Designing a Minibinder Against a Zinc Finger CGNR Domain-Containing Protein

Target, a zinc finger CGNR domain-containing protein from Alphaproteobacteria: MTETHMPDDASKSLHIWGEDDFIGGAVALDFVNSAPLRRKAEQAEDRLDGYMELMRWSVAAGSLFDREVDALRDMAQDNAEEVGQIMEQARLLRKGIKAIISACAQGHAPDPDSIAVVNVWHMEAQAAQTLVWGDKGPKWCWKEGASLARPLWPVAQSVMDLIFQADHDRLRTCGNDRCHWLFLDSSKAGRRRWCSMHSCGNRAKAARYHRRCKSKQAEAG
Starting binder, 94 residues: MLDDLTDEEKEQLLRVLKYRYRNFKRNGGDKSILAYQISQTINNFGPSAFGNLSDEELEEFISSFRRLDPDDPDQKAVQQLIIKLLEEILKRRR

In silico complex, binder last:
Amino acid sequence: MTETHMPDDASKSLHIWGEDDFIGGAVALDFVNSAPLRRKAEQAEDRLDGYMELMRWSVAAGSLFDREVDALRDMAQDNAEEVGQIMEQARLLRKGIKAIISACAQGHAPDPDSIAVVNVWHMEAQAAQTLVWGDKGPKWCWKEGASLARPLWPVAQSVMDLIFQADHDRLRTCGNDRCHWLFLDSSKAGRRRWCSMHSCGNRAKAARYHRRCKSKQAEAG
Amino acid sequence: MLDDLTDEEKEQLLRVLKYRYRNFKRNGGDKSILAYQISQTINNFGPSAFGNLSDEELEEFISSFRRLDPDDPDQKAVQQLIIKLLEEILKRRR
Repeated sequence: MTETHMPDDASKSLHIWGEDDFIGGAVALDFVNSAPLRRKAEQAEDRLDGYMELMRWSVAAGSLFDREVDALRDMAQDNAEEVGQIMEQARLLRKGIKAIISACAQGHAPDPDSIAVVNVWHMEAQAAQTLVWGDKGPKWCWKEGASLARPLWPVAQSVMDLIFQADHDRLRTCGNDRCHWLFLDSSKAGRRRWCSMHSCGNRAKAARYHRRCKSKQAEAG
Repeated sequence: MLDDLTDEEKEQLLRVLKYRYRNFKRNGGDKSILAYQISQTINNFGPSAFGNLSDEELEEFISSFRRLDPDDPDQKAVQQLIIKLLEEILKRRR
């Protein structure tokens, strides 16, 4: 039996969600960053292509336990229309989160439509919490096996945590004009410009070096 | 709270925390912001109010996290570094 538990379209190359996908610093930011990159917009596909891919992303992001996947897969197979609705809602939530967090980063009030989308998902996530009395006392747990919306509840919680708890002065849009990923700047100086020095930062350094070389050639010539 | 997680669930948590830690290291990070990100990550696995972890709750997390024995040498190295960071946060609170 494969680790994916569900055969997907075998003609497509599956994206493997790994370290470079989770650099936003919060699961809500990582969710926004799962959208197609503008750098390659004419060839970019939404990597969250179907409910199985949403679950794979959620397991890698730490918002869904691996043990929950089989039950959700079985529920999804029985409820194709609801799956379609959940995937559409996930894309709307992703867009709403991007808009509201971008406004926070700029010190602006978010637009009402983005607030409305986030409020709907906040209410869904709140309703999804259940009291469990463990050996060491009470705790809140996500309801399990109850809804295909399960992967999105921690994302909704994360966006509210960012709005109310994060230092908005450290919310950043990547300085690479072709990236625009959102991230929480965890650096000591608080002046991080790129989502990843590994990729976007090195690309900016290379472009700066080439401009410097072109300027020297122009002056010599 | 973390004592309710299976070893498999703790290993999954470790993989996500590894992502947060490596990003922190690459960017010359601020330990207080890393602590915030660790608390948020824990909350993703269960919606309790981990944002205000008590010293006892954080000590329990460190103990439970230390008992993990990941096969991946990179995860093992990250586990040790995260434990050290969390212990430094506790020391500073006192």

Every structure and outcome here is a computed prediction; none comes from a laboratory measurement.

1. Problem. The starting design is the first parent sequence. Binder residue Y36 sits in helix 2. What does the replacement Y36W do?

Solution. It is predicted to be highly beneficial, and W36 is carried forward. Y36 hydrogen-bonds to target D161 and touches D161, A166 and L184. W36 gives up that bond, contacts D161, L162, Q165 and L184, and hydrogen-bonds to Q165. Nearby, binder Q40 loses hydrogen bonds to S158 and D161. A likely reason for the gain is tryptophan's larger aromatic surface, which suits a patch that mixes apolar and polar residues.

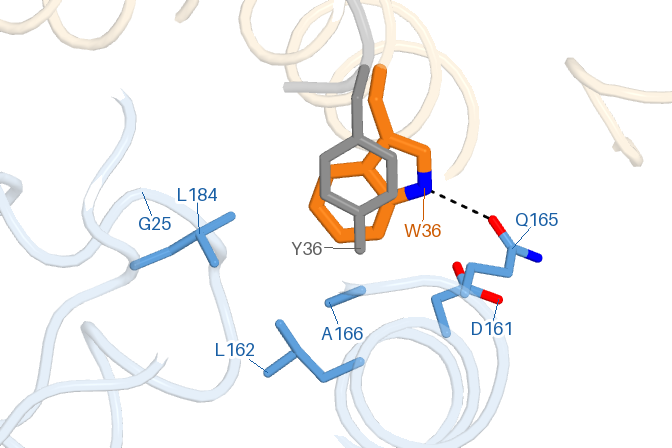
Close-up of Y36W, with the old side chain gray, the new one orange and target residues, including D161, L162, Q165 and L184, blue. These views use one predicted model apiece and draw its polar contacts as dashes; the text goes by what most predictions agree on, which may be fewer bonds.

2. Problem. D30 lies in the loop between helices 1 and 2, and P47 in the loop after helix 2. How does D30E + P47A fare?

Solution. The pair is computed to be neutral, so the parent sequence stands. E30 keeps the backbone-to-backbone hydrogen bond with target S186 but loses contact with K188. A47 still touches C141 and W142, though no longer Q129 or W140. The backbone hydrogen bond from binder N43 to Q157 also disappears. Presumably the contacts that remain are enough to make up for these losses.

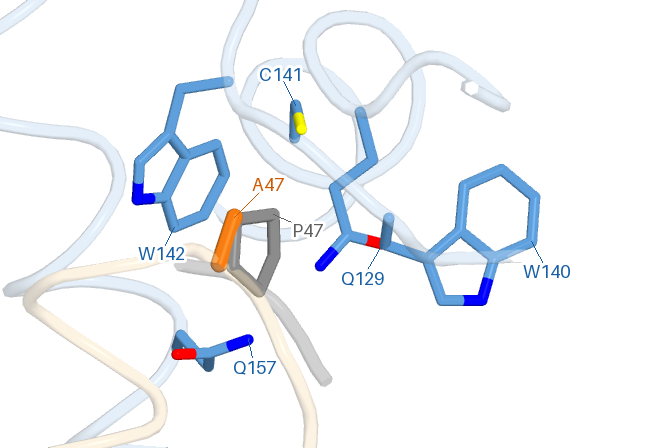
Close-up of P47A, with target residues Q129, W140, C141, W142 and Q157.

3. Problem. E9 and Y19 both belong to helix 1. What follows from E9R + Y19G?

Solution. This pair is predicted to be severely damaging and is dropped. In the parent sequence, E9 forms a salt bridge with target R67 and touches F65, while Y19 lies against G18, E19 and F22. The new complex is not modelled with confidence, so its contacts can't be read. One plausible factor is that R9 would bring a positive charge towards R67, but the two replacements can't be judged separately.

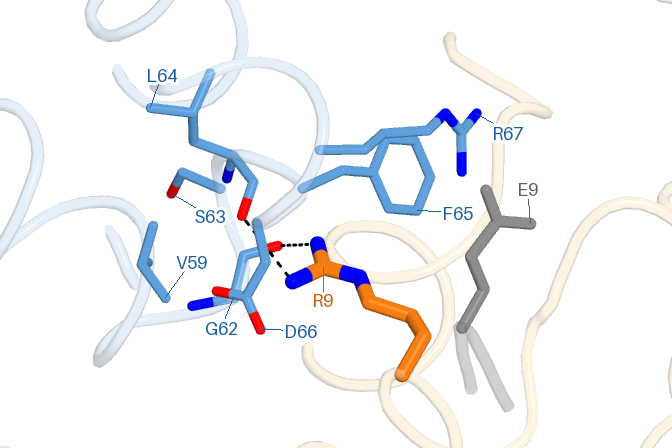
Close-up of E9R, with target residues including F65, D66 and R67.

4. Problem. Position 9 is now tested alone, with a small, uncharged side chain. What does E9A do?

Solution. It ranks worse than the parent sequence, which keeps E9. A9 still touches target F65, but the salt bridge and the contact with R67 are gone. Because nothing else is changed, the drop belongs to this replacement, and the missing negative charge beside R67 is the probable cause.

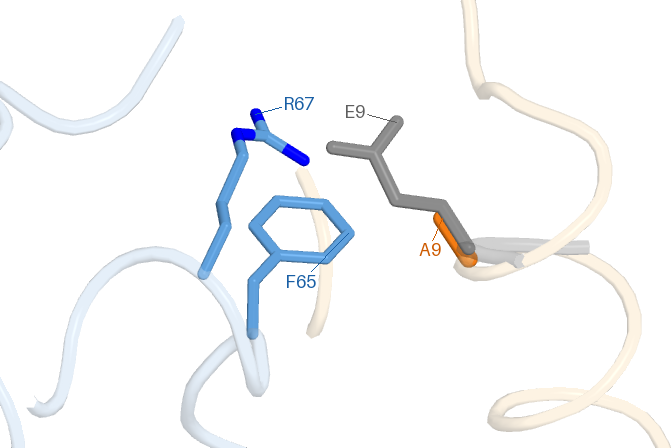
Close-up of E9A, with target residues F65 and R67.

5. Problem. E60 is in helix 3, near target K136. Does reversing its charge, E60K, matter?

Solution. It is predicted to be neutral, and E60 stays. Before and after, residue 60 only grazes K136. A lysine facing a lysine might be expected to cost something, but with so slight a contact the charge probably has little influence.

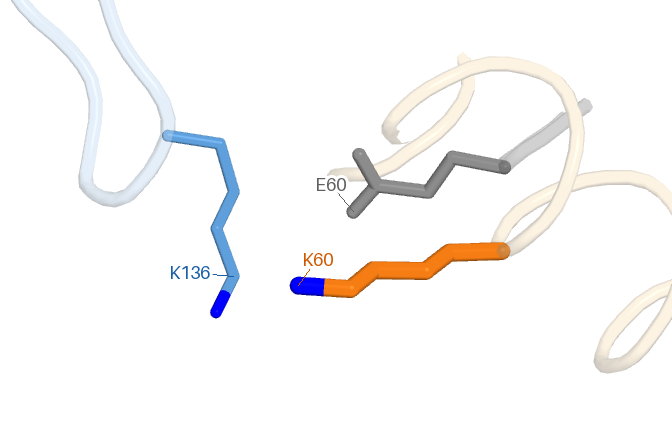
Close-up of E60K, with the old binder laid onto the new pose and target residue K136.

6. Problem. Four positions change together: Q12N + Y19F + D30S + W36Y. The first two are in helix 1, the third in the following loop and the last in helix 2. What is the result?

Solution. The combination scores far below the parent sequence and is discarded. It puts at risk the hydrogen bonds from the Q12 side chain to the target backbone at V59, L64 and D66, the Y19 contacts, the D30 backbone bond to S186, and W36's place beside D161, L162, Q165 and L184. No reliable new pose emerges, so the contacts can't show which replacement does the harm. The return to tyrosine at 36 may contribute.

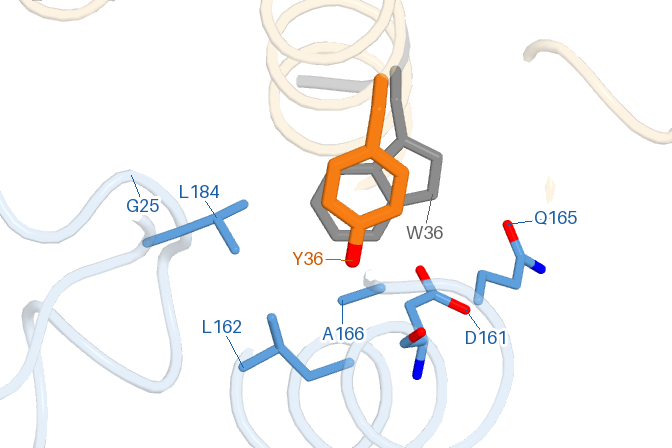
Close-up of W36Y, with target residues including D161, L162, Q165 and L184.

7. Problem. L5 is in the N-terminal loop and R20 in helix 1. What happens with L5A + R20Q?

Solution. The pair is computed to be unfavorable, and both original residues remain. L5 loses its contact with target F65. R20 loses a salt bridge with D30, a side-chain hydrogen bond to the backbone of F22, and contacts with G25 and A26. Binder M1 also comes away from K139. The likely costs are less apolar surface at 5 and no positive charge at 20, in shares that can't be separated.

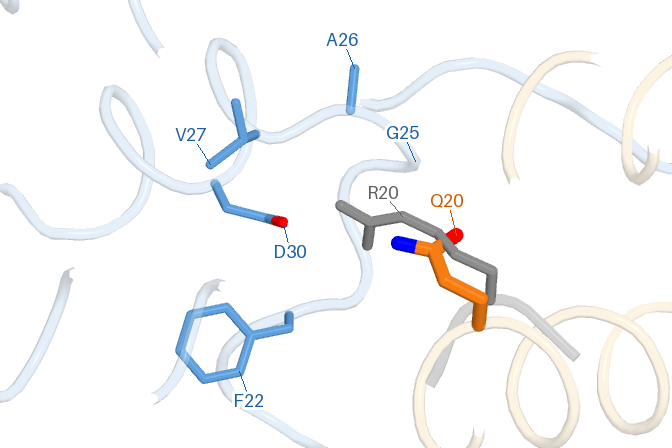
Close-up of R20Q, with target residues F22, G25, A26, V27 and D30.

8. Problem. N23 and R26 lie in helix 1, Q40 and F45 in helix 2. How does N23Y + R26M + Q40N + F45T rank?

Solution. It ranks far worse than the parent sequence and goes no further. The parent has N23 hydrogen-bonded to the backbone of target F22, R26 in a salt bridge with E19, Q40 hydrogen-bonded to Q165, and F45 against G62 and F65. The new arrangement is too uncertain to interpret. Losing the charge at 26 and the aromatic ring at 45 could both hurt, but the blame can't be divided.

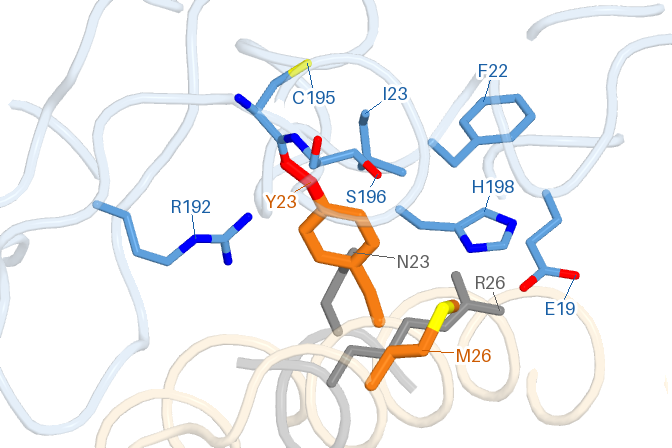
Close-up of N23Y and R26M, with target residues including E19, F22, I23 and R192.

9. Problem. E9 is replaced by the shorter acid, and E57 in helix 3 by its uncharged amide counterpart. What does E9D + E57Q do?

Solution. The pair is predicted to be strongly advantageous, and D9 and Q57 join the parent sequence. D9 keeps the salt bridge with target R67 and the contact with F65. E57 has no lasting contact, whereas Q57 touches K136 and G137 and its side chain hydrogen-bonds to the backbone of G137 and P138. Binder S54 and E56 also gain contacts at K136. The new contacts cluster around Q57, which suggests that its polar amide helps, but the two replacements are not tested apart.

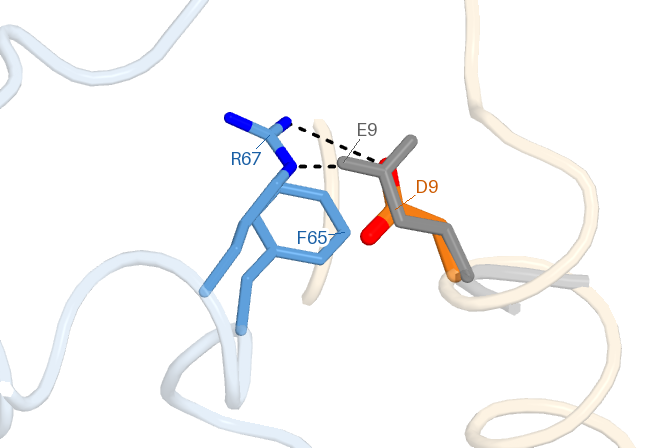
Close-up of E9D, with target residues F65 and R67.

10. Problem. What is the effect of Y19N in helix 1 with E56R in helix 3?

Solution. Together they are predicted to be deleterious, so Y19 and E56 stay. N19 touches only target E19, where Y19 also reaches G18 and F22. E56 contacts K136; R56 has no steady contact, perhaps because two positive charges repel. The smaller side chain at 19 and the reversed charge at 56 may each contribute.

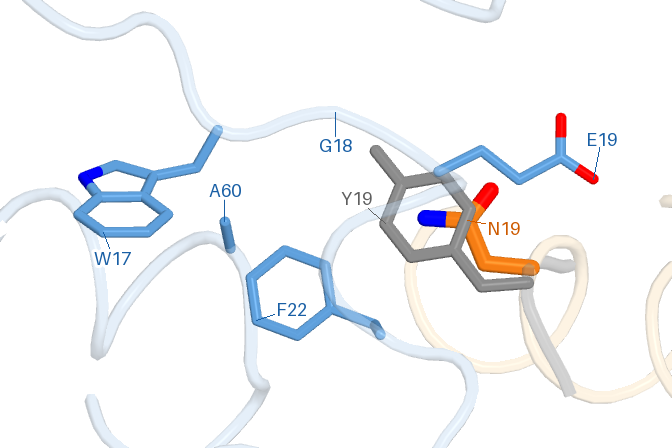
Close-up of Y19N, with target residues including G18, E19 and F22.

11. Problem. M1 and L5 are in the N-terminal loop, N23 in helix 1 and Q57 in helix 3. How does M1E + L5F + N23L + Q57V perform?

Solution. The set scores below the parent sequence and is not kept. F5 still meets target F65, and L23 settles on I23. E1 loses M1's marginal contacts. V57 touches K136 but can't form the side-chain hydrogen bonds that Q57 makes to the backbone of G137 and P138. That lost polarity is a reasonable explanation, though not an isolated one.

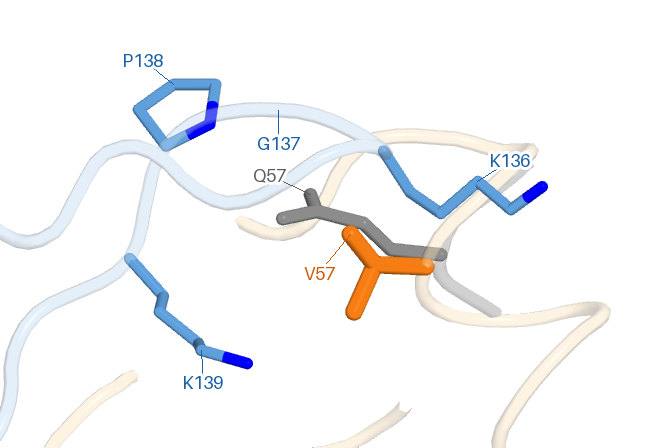
Close-up of Q57V, with target residues K136, G137, P138 and K139.

12. Problem. Consider L2F + D3E in the N-terminal loop, R20K in helix 1 and N52Q in the loop before helix 3. Is the balance altered?

Solution. The change is computed to be neutral, and the parent sequence is retained. F2 gains contacts with target C141 and E144, and the backbones of F2 and E3 each hydrogen-bond to K139. K20 keeps the salt bridge with D30 but loses R20's other contacts. Residue 52 hardly changes. Gains at the N-terminus may offset losses at 20, where the positive charge at least survives.

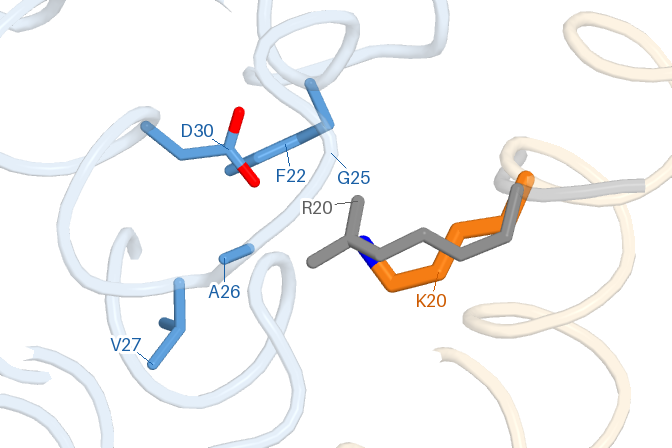
Close-up of R20K, with target residues F22, G25, A26, V27 and D30.

13. Problem. F45, near the end of helix 2, faces target G62 and F65. What does F45L do by itself?

Solution. It is predicted to be deleterious, and F45 remains. L45 actually touches more residues, adding S63 and L64 to G62 and F65, so the contacts alone don't explain the result. The loss of an aromatic ring next to F65 is a possible reason.

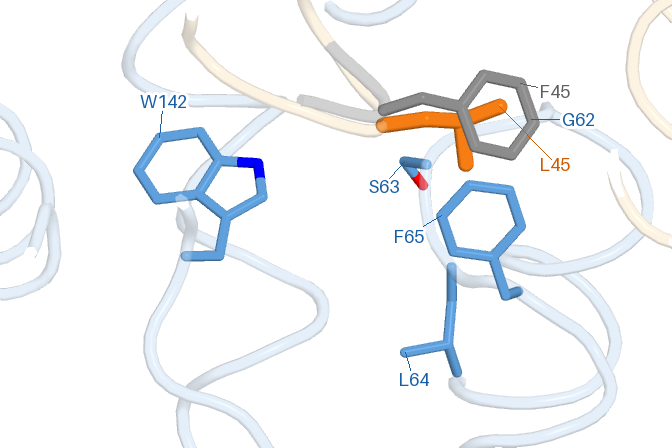
Close-up of F45L, with target residues G62, S63, L64, F65 and W142.

14. Problem. V16 and R20 are both in helix 1. What comes of V16W + R20M?

Solution. The pair is predicted to be heavily damaging and is rejected. W16 gains contacts with target V59, G62, L64 and F65, plus a side-chain hydrogen bond to the backbone of V59. M20, however, only grazes G25 and loses the salt bridge with D30. Binder Q12 also loses its bond to V59. The missing charge at 20 probably matters, and tryptophan's bulk at 16 may too.

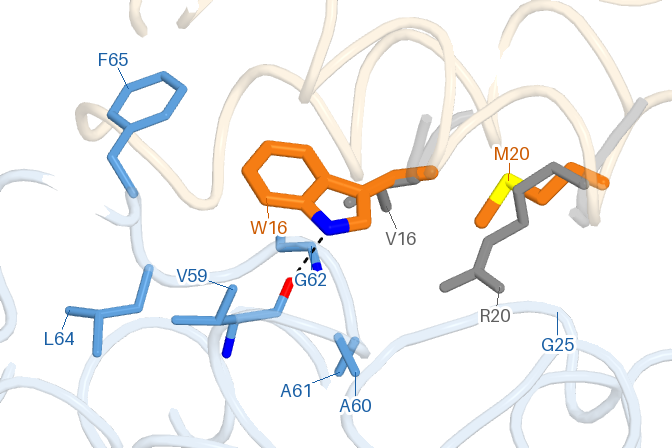
Close-up of V16W and R20M, with target residues including G25, V59, G62, L64 and F65.

15. Problem. Four neighbors change where helix 2 runs into the next loop: N43K + G46T + P47G + S48Q. How does the group fare?

Solution. It ranks better than the parent sequence, and all four are carried forward. K43 exchanges N43's backbone hydrogen bond to target Q157 for a side-chain contact there and a salt bridge with D161. T46 makes only marginal contacts. G47 loses P47's packing but forms a backbone hydrogen bond to Q129, and Q48 keeps S48's contacts with K139 and W140. Opposite charges at K43 and D161 offer a plausible reason, but the credit belongs to the group.

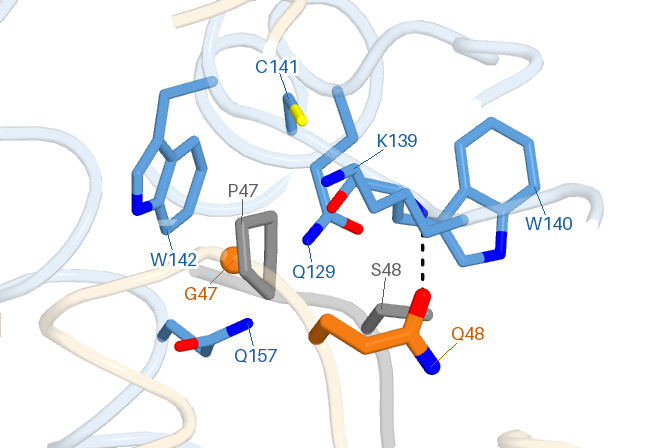
Close-up of P47G and S48Q, with target residues including Q129, K139, W140 and C141.

16. Problem. Position 57 is tested alone with a shorter amide. What does Q57N do?

Solution. It is predicted to be neutral, so Q57 stays. N57 still touches target K136, but its side chain now hydrogen-bonds to the backbone of K136 instead of G137 and P138. Binder S54 regains a similar bond, while N23 leaves I23. Keeping a polar amide here seems to be enough.

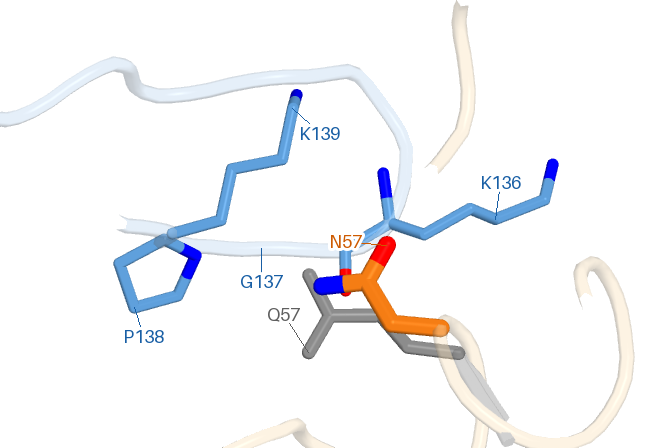
Close-up of Q57N, with target residues K136, G137, P138 and K139.

17. Problem. In the N-terminal loop, what does L2R + L5Y change?

Solution. Overall, the pair is tolerated without gain or loss, and the parent sequence is unchanged. R2 gives up L2's contact with target V132 and barely reaches D135, but binder M1 takes over at V132. Y5 still lies on F65, as an aromatic side chain plausibly can.

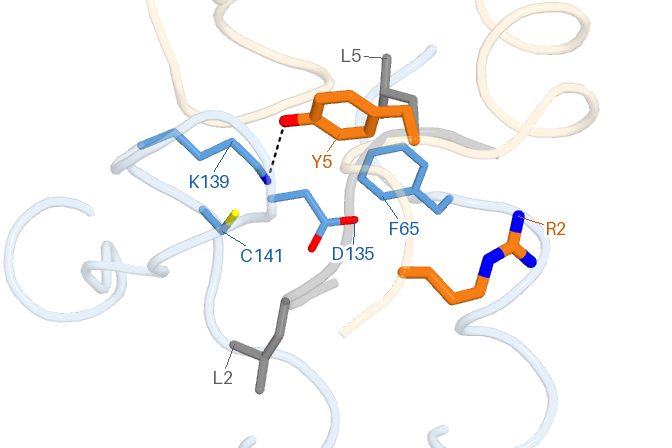
Close-up of L2R and L5Y, with the old binder laid onto the new pose and target residues F65, D135, K139 and C141.

18. Problem. The replacements are L2H in the N-terminal loop, Y19H in helix 1, and Q40A + F45Y in helix 2. What is their joint effect?

Solution. It is computed to be neutral, and none is adopted. H2 loses target V132, H19 keeps E19 and F22, and A40 loses the hydrogen bond to Q165. Y45 holds both G62 and F65. Binder N23 and N44 gain hydrogen bonds to the F22 backbone and to D161, which may balance the losses.

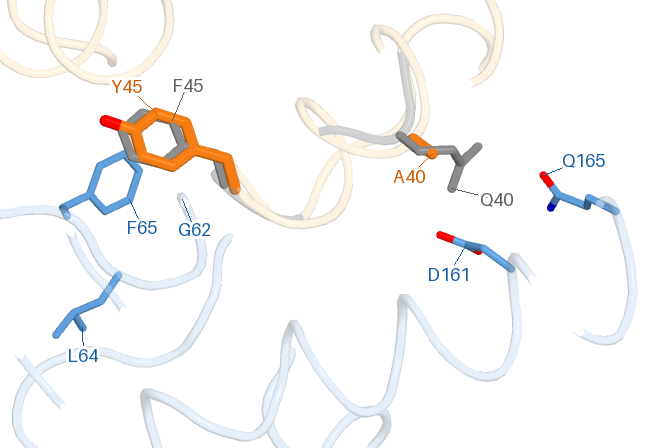
Close-up of F45Y and Q40A, with target residues G62, L64, F65, D161 and Q165.

The best design overall is the parent sequence from trial 15, which carries Y36W, E9D, E57Q, N43K, G46T, P47G and S48Q. It is predicted to rank far above the starting design.

Final binder: MLDDLTDEDKEQLLRVLKYRYRNFKRNGGDKSILAWQISQTIKNFTGQAFGNLSDEQLEEFISSFRRLDPDDPDQKAVQQLIIKLLEEILKRRR

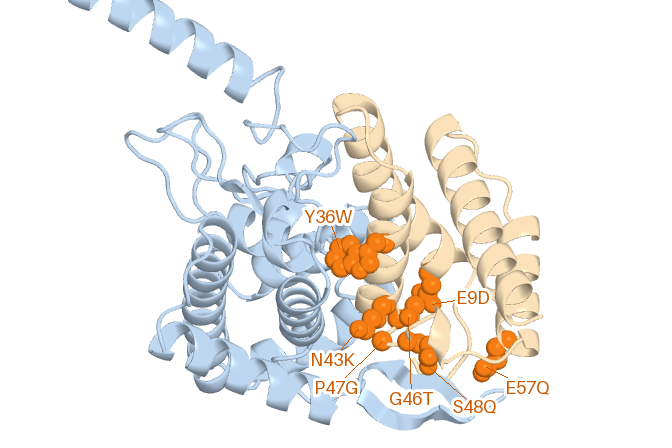
The whole final complex, with the target pale blue, the binder pale orange and the side chains that differ from the start shown as orange spheres.

What this target wants from a binder, as far as the predictions favor it, is a set of matched side chains along helices 1 and 2, with support from helix 3. Position 36 favors tryptophan beside D161, Q165 and L184. Position 9 needs an acid facing R67: alanine alone is unfavorable, while aspartate sits in a strongly favored pair. Position 20 appears to need a positive charge near D30, since lysine is tolerated in a group, whereas glutamine and methionine appear only in losing pairs. Position 45 favors an aromatic ring against F65; leucine alone ranks worse, and tyrosine is tolerated in company.

With less certainty, position 19 suits a ring that reaches E19 and F22, position 43 a lysine near D161, and position 57 a polar amide near K136, where glutamine and asparagine rank alike. Position 5 accepts leucine or an aromatic residue on F65. Position 60 tolerates either charge.

The predictions advise against removing the charges that face R67 and D30, placing positive charge near R67 or, at position 56, near K136, and shrinking the side chains at 19 and 45. Tryptophan at 16 is also suspect, though it was tried only alongside the loss of R20. Added contacts are no guarantee of a better design, as F45L shows.